Biochemist: The target is a Nudix hydrolase domain-containing protein, and the binder is a nanobody.

Target sequence: MSKDIIFKTEEYVFSYRVAGLLVQNGKVLLQRPVGDTGYAIPGGHVALGETNEETLIREFKEEIDVDIKVDKLRWVGEIFFPWGDKPCHQICLFYDVSLTGDINIPLEGTFFGTEQLEGESFKLEFSWVDIKEIETIELYPIEAKQYLYEGLNEVKHFVYKEK

Starting nanobody: DVQLVESGGGLVNPGGSLRLSCAASGRTFSIIRTGWFRQAPGKEREFVVAIYNNGSTNDAVSLEGRFTISRDNAKNTVYLQINSLRPEDTAVYYCASNDYNPPFFFFDADAWRYWGQGTLVTVSS

A model of the two together, with the target as the first chain:
Amino acid sequence: MSKDIIFKTEEYVFSYRVAGLLVQNGKVLLQRPVGDTGYAIPGGHVALGETNEETLIREFKEEIDVDIKVDKLRWVGEIFFPWGDKPCHQICLFYDVSLTGDINIPLEGTFFGTEQLEGESFKLEFSWVDIKEIETIELYPIEAKQYLYEGLNEVKHFVYKEK
Amino acid sequence: DVQLVESGGGLVNPGGSLRLSCAASGRTFSIIRTGWFRQAPGKEREFVVAIYNNGSTNDAVSLEGRFTISRDNAKNTVYLQINSLRPEDTAVYYCASNDYNPPFFFFDADAWRYWGQGTLVTVSS
């Protein structure tokens, strides 16, 4: 199995992830664990030896069985939040992605997929959310709401700290 | 702080059922999710099931739906119903909770802040 770039030290957890911004008909695809109230942008931990593009293609195939093309880099996030009793220091790069090939998922509403972690499967909910209504949901990182709405052309760098 | 105390463990025959309890005290208003992990001898803690403030649940697929979580908010108590018990379910069962967002990585025991001391479930072989 590929080894995820997540390193647990005595003081910190370091995490390196990528995420894919998949937009169709003004709606962005978001994910959350079944039962959770907070959404995130689909993606996963970069594996040792994979490029960001390779990771994104693998993650979308594993989670919802779709093929994607990875387009340009949009955002670079420094993201800080708790991981148990330690702080997590995460780097996440966000790319525009687009569907290619046969499309096996609904292009609106809610559907389900899975995440594979350490030999176990976990249920994920995926939802197409209208960007004009992005303020009505709990989305992490919170900067994503503004950036999705504004449609900026330049790469954005942000720092998110969970309080 | 939050304190968690498990109870209800014991010896049970294969095919039997057991209900575990997790009583929470302290700053319970801050809890956003509660879950159960288990640890068999010589193994790492593994995720069993979690319940969120909205009542939704998520369980490990490999456990085939035999583990059901529920909550009694009036008693600040979360329950784990274990059905169709098998010898491989023998483990110490731990209750855990979190009070922070975002609540991702719920399957990783290291990502949970508050823990009980555990209750032993033994399924005879």

Where is the site?

Structural biologist: It spans strands and loops, with aromatic target residues such as Phe81, Trp83 and Phe122, and charged ones such as Lys8, Glu138 and Lys123. The nanobody engages it through CDR2, CDR3 and some framework. Numbering is sequential along each chain. These structures and binding effects, however plausible, are computed rather than measured.

Biochemist: Does the nanobody tolerate Tyr52 to Asp, Phe105 to Leu, Phe106 to Pro and Phe107 to Pro?

Structural biologist: No, predicted affinity falls sharply. Binder Phe105 lies against target His45, Phe81 and Trp83, whereas leucine meets target Pro33 in a shifted pose. Losing aromatic rings while adding rigid prolines probably reshapes CDR3.

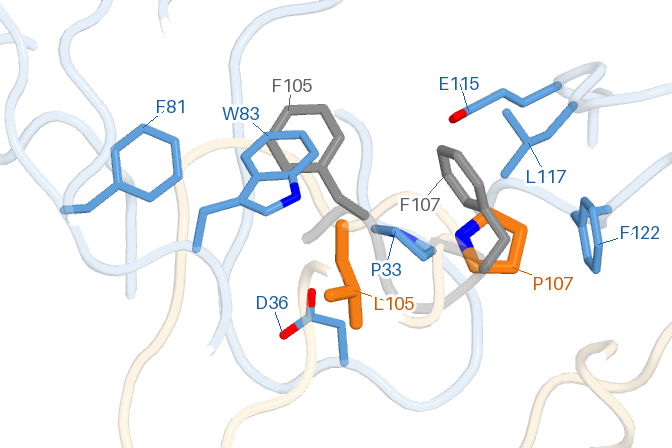
Phe105 to Leu and Phe107 to Pro, old side chains gray and new orange, with target Pro33, Trp83 and Phe122 blue. Here and below, any dashes link polar atoms that lie close in one sampled model; the text follows the consensus of the predictions, so the two can differ.

Biochemist: Consider Tyr52 to Phe with Tyr100 to Ile. Does binding rise, fall or hold?

Structural biologist: It is predicted to hold about level, so the start remains the running best. Binder Phe52 still covers target Gly35 and Asp36. Binder Ile100 keeps contact with target Pro82 but lacks tyrosine's hydrogen bond to target Gly84, which bonds with binder Ala111 instead.

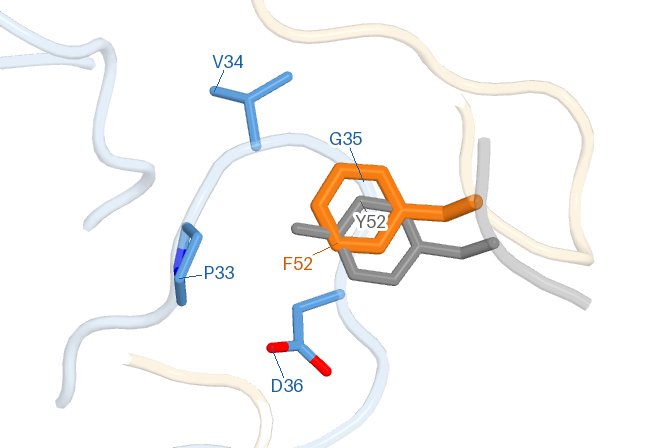
Tyr52 to Phe beside target Gly35 and Asp36.

Biochemist: How do Asn54 to Asp and Asp110 to Met alter the interaction?

Structural biologist: The modelled interaction is greatly diminished. Methionine still touches target Lys8 but cannot replace aspartate's salt bridge, and binder Asp59 loses its bridge to target Lys123. Lost charge pairing is a plausible cause.

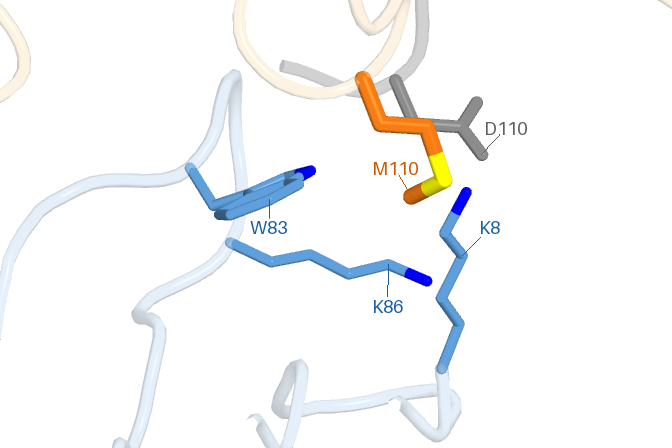
Asp110 to Met near target Lys8 and Lys86.

Biochemist: Are Asn54 to Val, Tyr100 to Glu, Pro103 to Tyr and Phe104 to Leu tolerated?

Structural biologist: No, predicted affinity drops. Binder Tyr103 reaches target Ala40 and Tyr140, but position 100 loses its hydrogen bond to target Gly84, and the bridge to target Lys123 disappears.

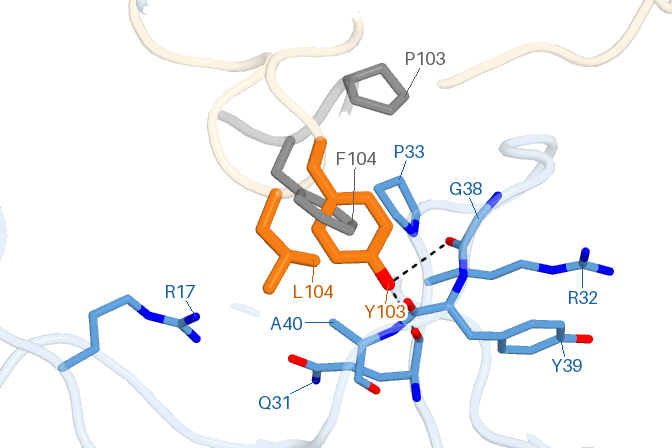
Phe104 to Leu and Pro103 to Tyr near target Pro33 and Ala40.

Biochemist: Consider Asp59 to Lys with Asp110 to Asn. Which way does binding move?

Structural biologist: Steeply down, in the prediction. The aspartates pair with target Lys123 and Lys8 respectively, while their replacements make little or no contact. That suggests these lysines favor acidic partners.

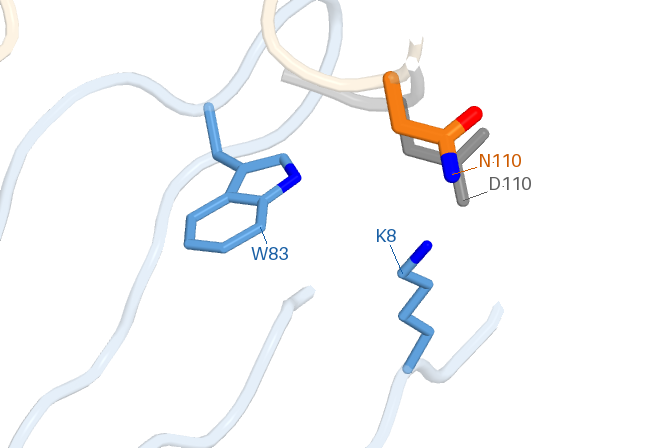
Asp110 to Asn near target Lys8 and Trp83.

Biochemist: State the effect of Tyr52 to Pro, Asn58 to Val, Pro102 to Ala and Arg113 to Glu.

Structural biologist: The computed interaction weakens. Valine cannot reproduce asparagine's hydrogen bond to the backbone of target Lys123. The pose also shifts, making any single cause hard to identify.

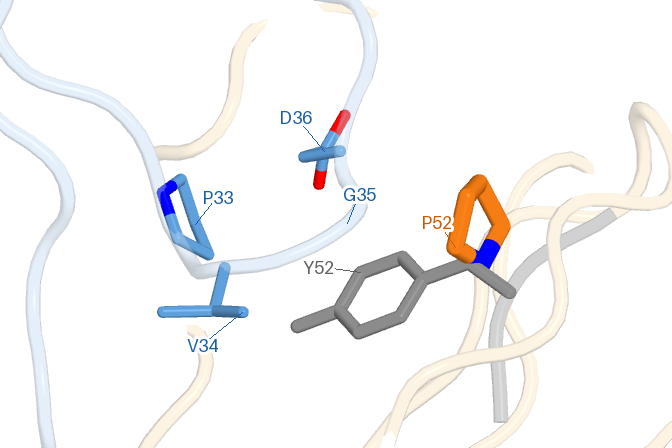
Tyr52 to Pro beside target Gly35 and Asp36.

Biochemist: Are Tyr52 to Phe and Phe106 to Leu tolerated without loss of affinity?

Structural biologist: Yes, predicted affinity even improves, making this variant the running best. Binder Phe52 stays against target Gly35 and Asp36, while leucine keeps target Pro33 but releases target Phe122. Framework contacts with target Glu120 are lost too, so the contacts don't explain the gain.

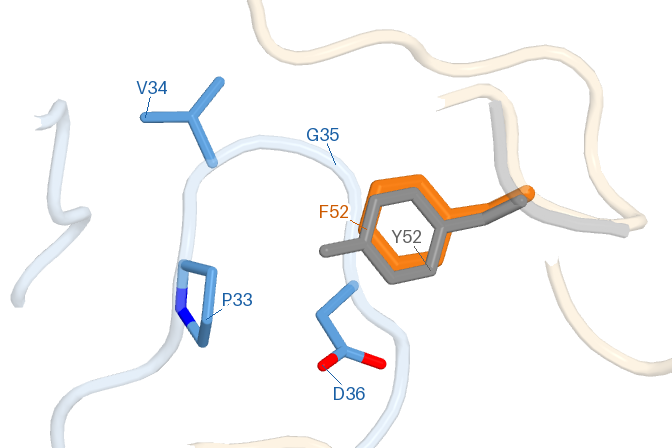
Tyr52 to Phe alongside target Pro33 through Asp36.

Biochemist: From that design, consider Asn58 to Ser with Asn101 to Met. What happens to binding?

Structural biologist: It is expected to fall. Serine loses asparagine's hydrogen bonds to the target backbone at Val34 and Lys123. Binder Asn101 bonds to target Glu138 and rests on target Tyr140, whereas methionine finds no lasting partner.

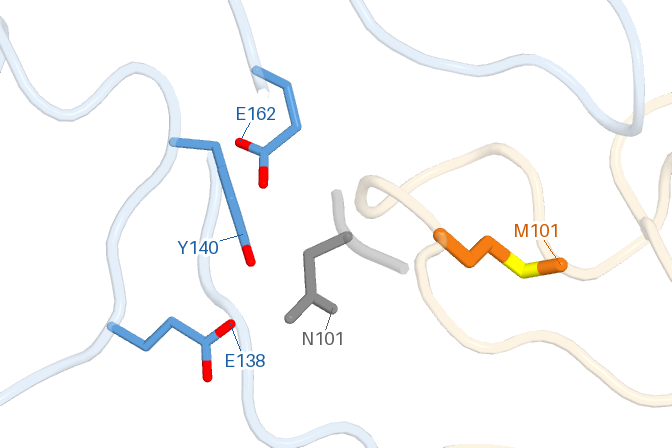
Asn101 to Met with target Glu138 and Tyr140.

Biochemist: How do Arg33 to Lys, Phe52 to Leu, Tyr100 to Arg and Phe104 to Trp change the interaction?

Structural biologist: It is predicted to be much weaker. Lysine gains a salt bridge to target Asp36, and leucine and tryptophan keep their predecessors' partners. Position 100 loses its hydrogen bond to target Gly84, but that hardly explains so large a drop.

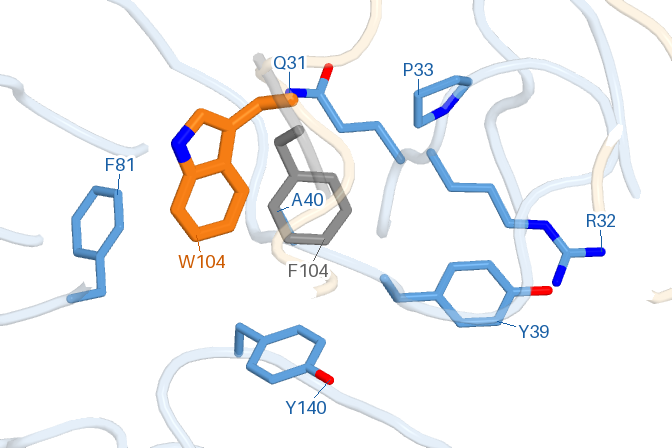
Phe104 to Trp near target Ala40 and Tyr140.

Biochemist: Does affinity withstand Phe52 to His, Ser56 to His, Asp108 to Tyr and Asp110 to Met?

Structural biologist: No, computed affinity plunges. Binder Tyr108 gains a hydrogen bond to target His45, but target Lys8 loses its aspartate partners, and CDR2 loses its bonds to target Lys123. The new contacts apparently cannot compensate.

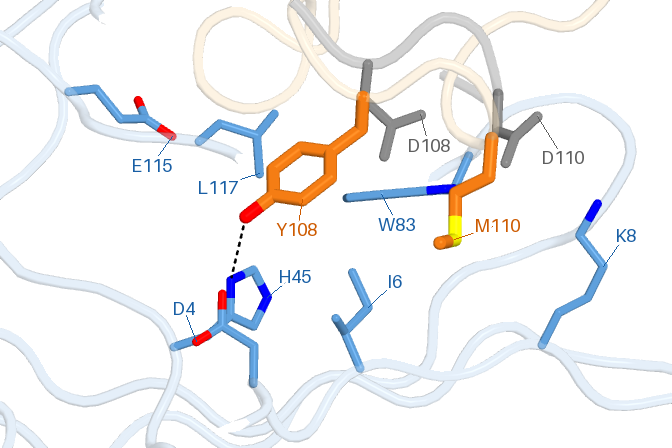
Asp108 to Tyr and Asp110 to Met near target Lys8, His45 and Trp83.

Biochemist: Take Leu106 to Phe with Asp110 to Phe. Do they raise, lower or preserve binding?

Structural biologist: They lower predicted binding. Position 106 touches target Pro33 either way. Binder Phe110 lies against target Lys8, Val13 and Lys86, but that packing seems a poor substitute for the salt bridge.

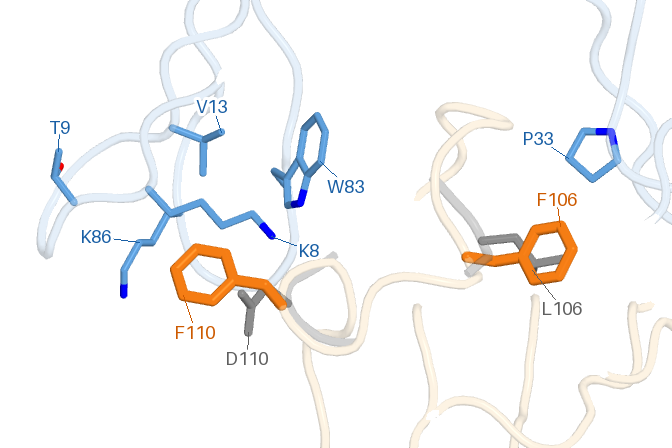
Asp110 to Phe and Leu106 to Phe with target Lys8, Val13 and Pro33.

Biochemist: Describe the effect of Phe52 to Ile, Asn54 to Gln, Leu106 to Tyr and Arg113 to Thr.

Structural biologist: The modelled interaction is diminished. Binder positions 52 and 106 keep their partners, and 54 and 113 have little contact to lose. The cost may be indirect, since binder Asn58 loses its hydrogen bond to target Lys123.

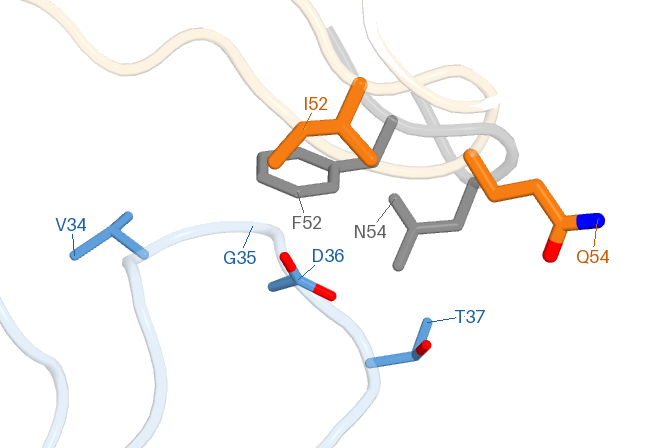
Phe52 to Ile and Asn54 to Gln near target Gly35 through Thr37.

Biochemist: Are Asn101 to Glu, Pro103 to Tyr, Asp110 to Glu and Ala111 to Tyr tolerated?

Structural biologist: No, predicted affinity declines. Binder Glu110 preserves the bridge to target Lys8. At binder position 101, however, a hydrogen bond to target Glu138 gives way to neighboring negative charges, which probably repel.

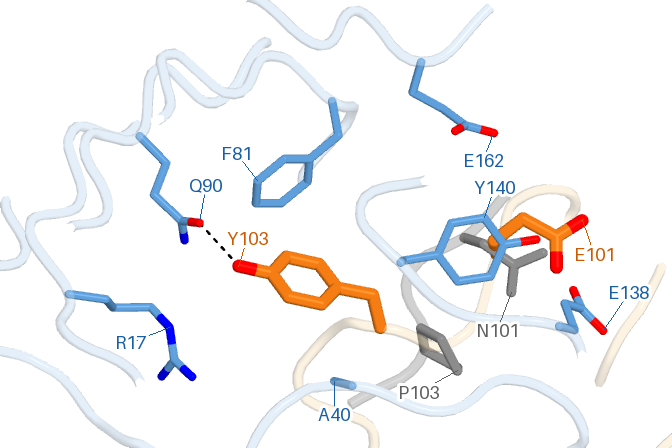
Pro103 to Tyr and Asn101 to Glu near target Glu138 and Tyr140, with the old binder overlaid on the new pose.

Biochemist: Consider Phe52 to Ile, Asn58 to Leu, Asn101 to Asp and Phe104 to Val. How does binding fare?

Structural biologist: Far worse, by prediction. The mutations replace asparagines that bond to target Val34, Lys123 and Glu138, but this variant's placement is too uncertain to read new contacts from.

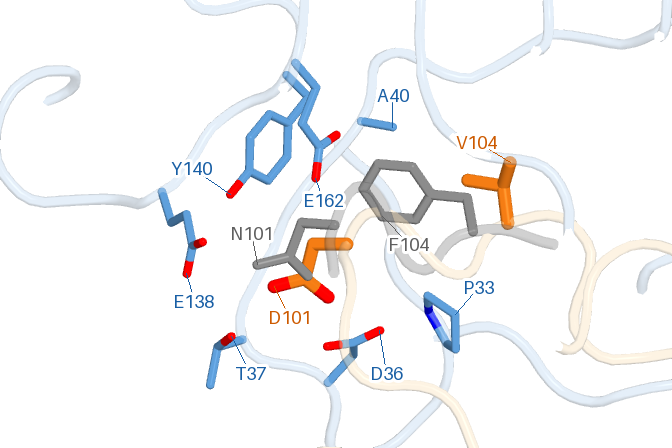
Phe104 to Val and Asn101 to Asp with target Ala40, Glu138 and Tyr140.

Biochemist: How do Ser56 to Gly and Asn101 to Arg alter the interaction?

Structural biologist: The predicted interaction is enhanced, and both join the running best. Arginine turns the hydrogen bond with target Glu138 into a salt bridge and still rests on target Tyr140, while glycine mostly withdraws from target Gly35. Charge pairing would fit the poorer methionine and acidic variants at 101, though arginine's contribution isn't isolated.

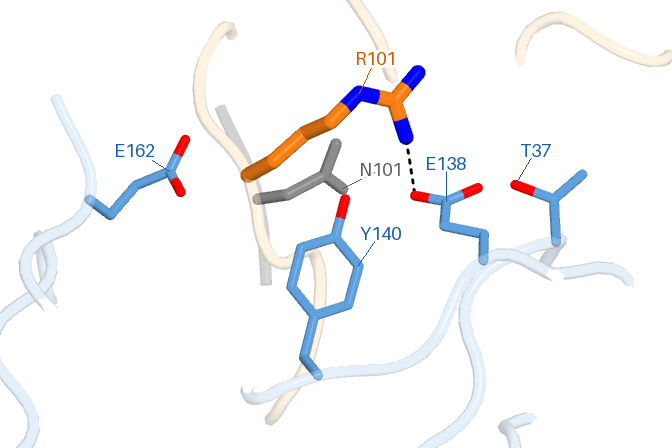
Asn101 to Arg with target Glu138 and Tyr140.

Biochemist: Does that design tolerate Phe29 to Asp and Phe104 to Met?

Structural biologist: Yes, with predicted affinity about unchanged, so the running best stands. Binder position 29 stays off the interface. Methionine keeps target Ala40 and exchanges target Gly38, Tyr39 and Tyr140 for Pro33, seemingly an even trade.

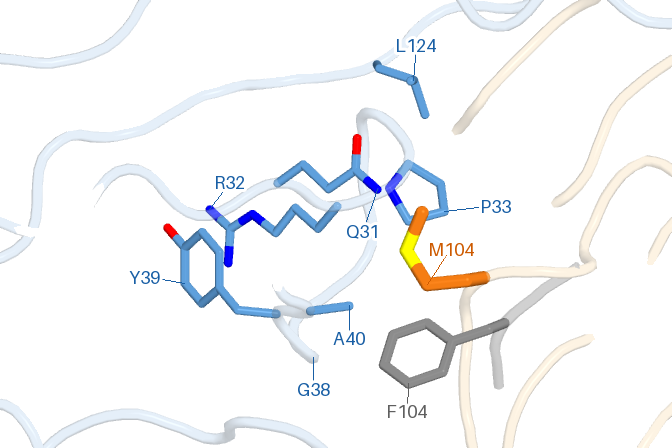
Phe104 to Met near target Pro33, Tyr39 and Ala40.

Biochemist: Consider Pro103 to Ile, Phe104 to Met, Phe105 to Tyr and Phe107 to Gly. Does binding rise, fall or hold?

Structural biologist: Predicted binding rises, and all four are kept. Methionine now nestles among target Gln31, Arg32, Pro33, Ala40 and Leu124. Tyrosine retains target His45, Phe81 and Trp83 but loses Arg17. Isoleucine and glycine only graze the target, while binder Leu106 picks up target Phe122, formerly against binder Phe107. Since the previous methionine variant brings no gain, the loop may be repacking collectively.

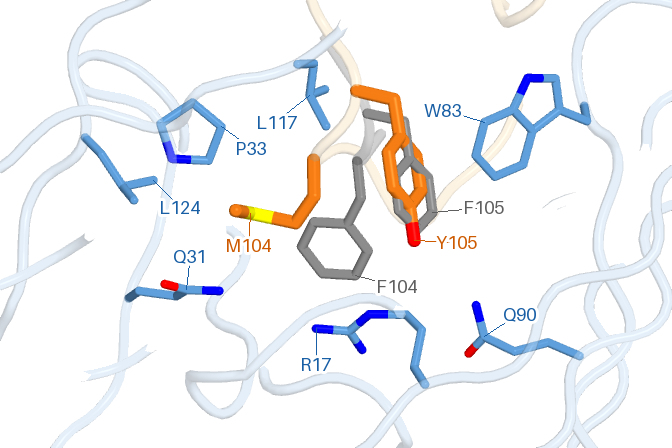
Phe104 to Met and Phe105 to Tyr near target Gln31, Trp83 and Leu124.

Biochemist: Which design is best overall?

Structural biologist: That one, with a confidently modelled interface and far better predicted binding than the start. It carries Phe52, Gly56, Arg101, Ile103, Met104, Tyr105, Leu106 and Gly107.

Final sequence: DVQLVESGGGLVNPGGSLRLSCAASGRTFSIIRTGWFRQAPGKEREFVVAIFNNGGTNDAVSLEGRFTISRDNAKNTVYLQINSLRPEDTAVYYCASNDYRPIMYLGDADAWRYWGQGTLVTVSS

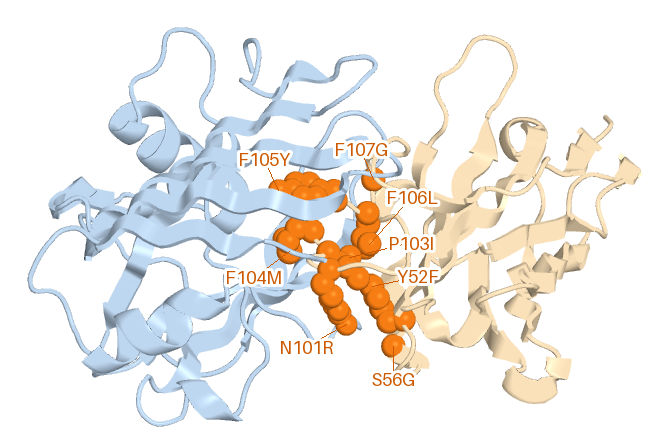
The final complex, target pale blue and binder pale orange, with side chains changed from the start as orange spheres.

Biochemist: What does this target want from a binder?

Structural biologist: The predictions favor complementary charges: binder Asp108 and Asp110 at target Lys8, binder Asp59 at target Lys123, and binder Arg101 between target Asp36 and Glu138. They also favor hydrogen-bonding side chains, binder Asn58 and Tyr100, against the target backbone.

For packing, they favor aromatic rings at binder 52, over target Gly35, and binder 105, against target Phe81 and Trp83, with hydrophobic side chains at binder 104 and 106 around target Pro33. They disfavor removing those aspartates, replacing binder Asn58, placing an acid beside target Glu138, or stripping the rings from binder 105 through 107 while adding prolines. Because every variant combines mutations, each preference remains an inference.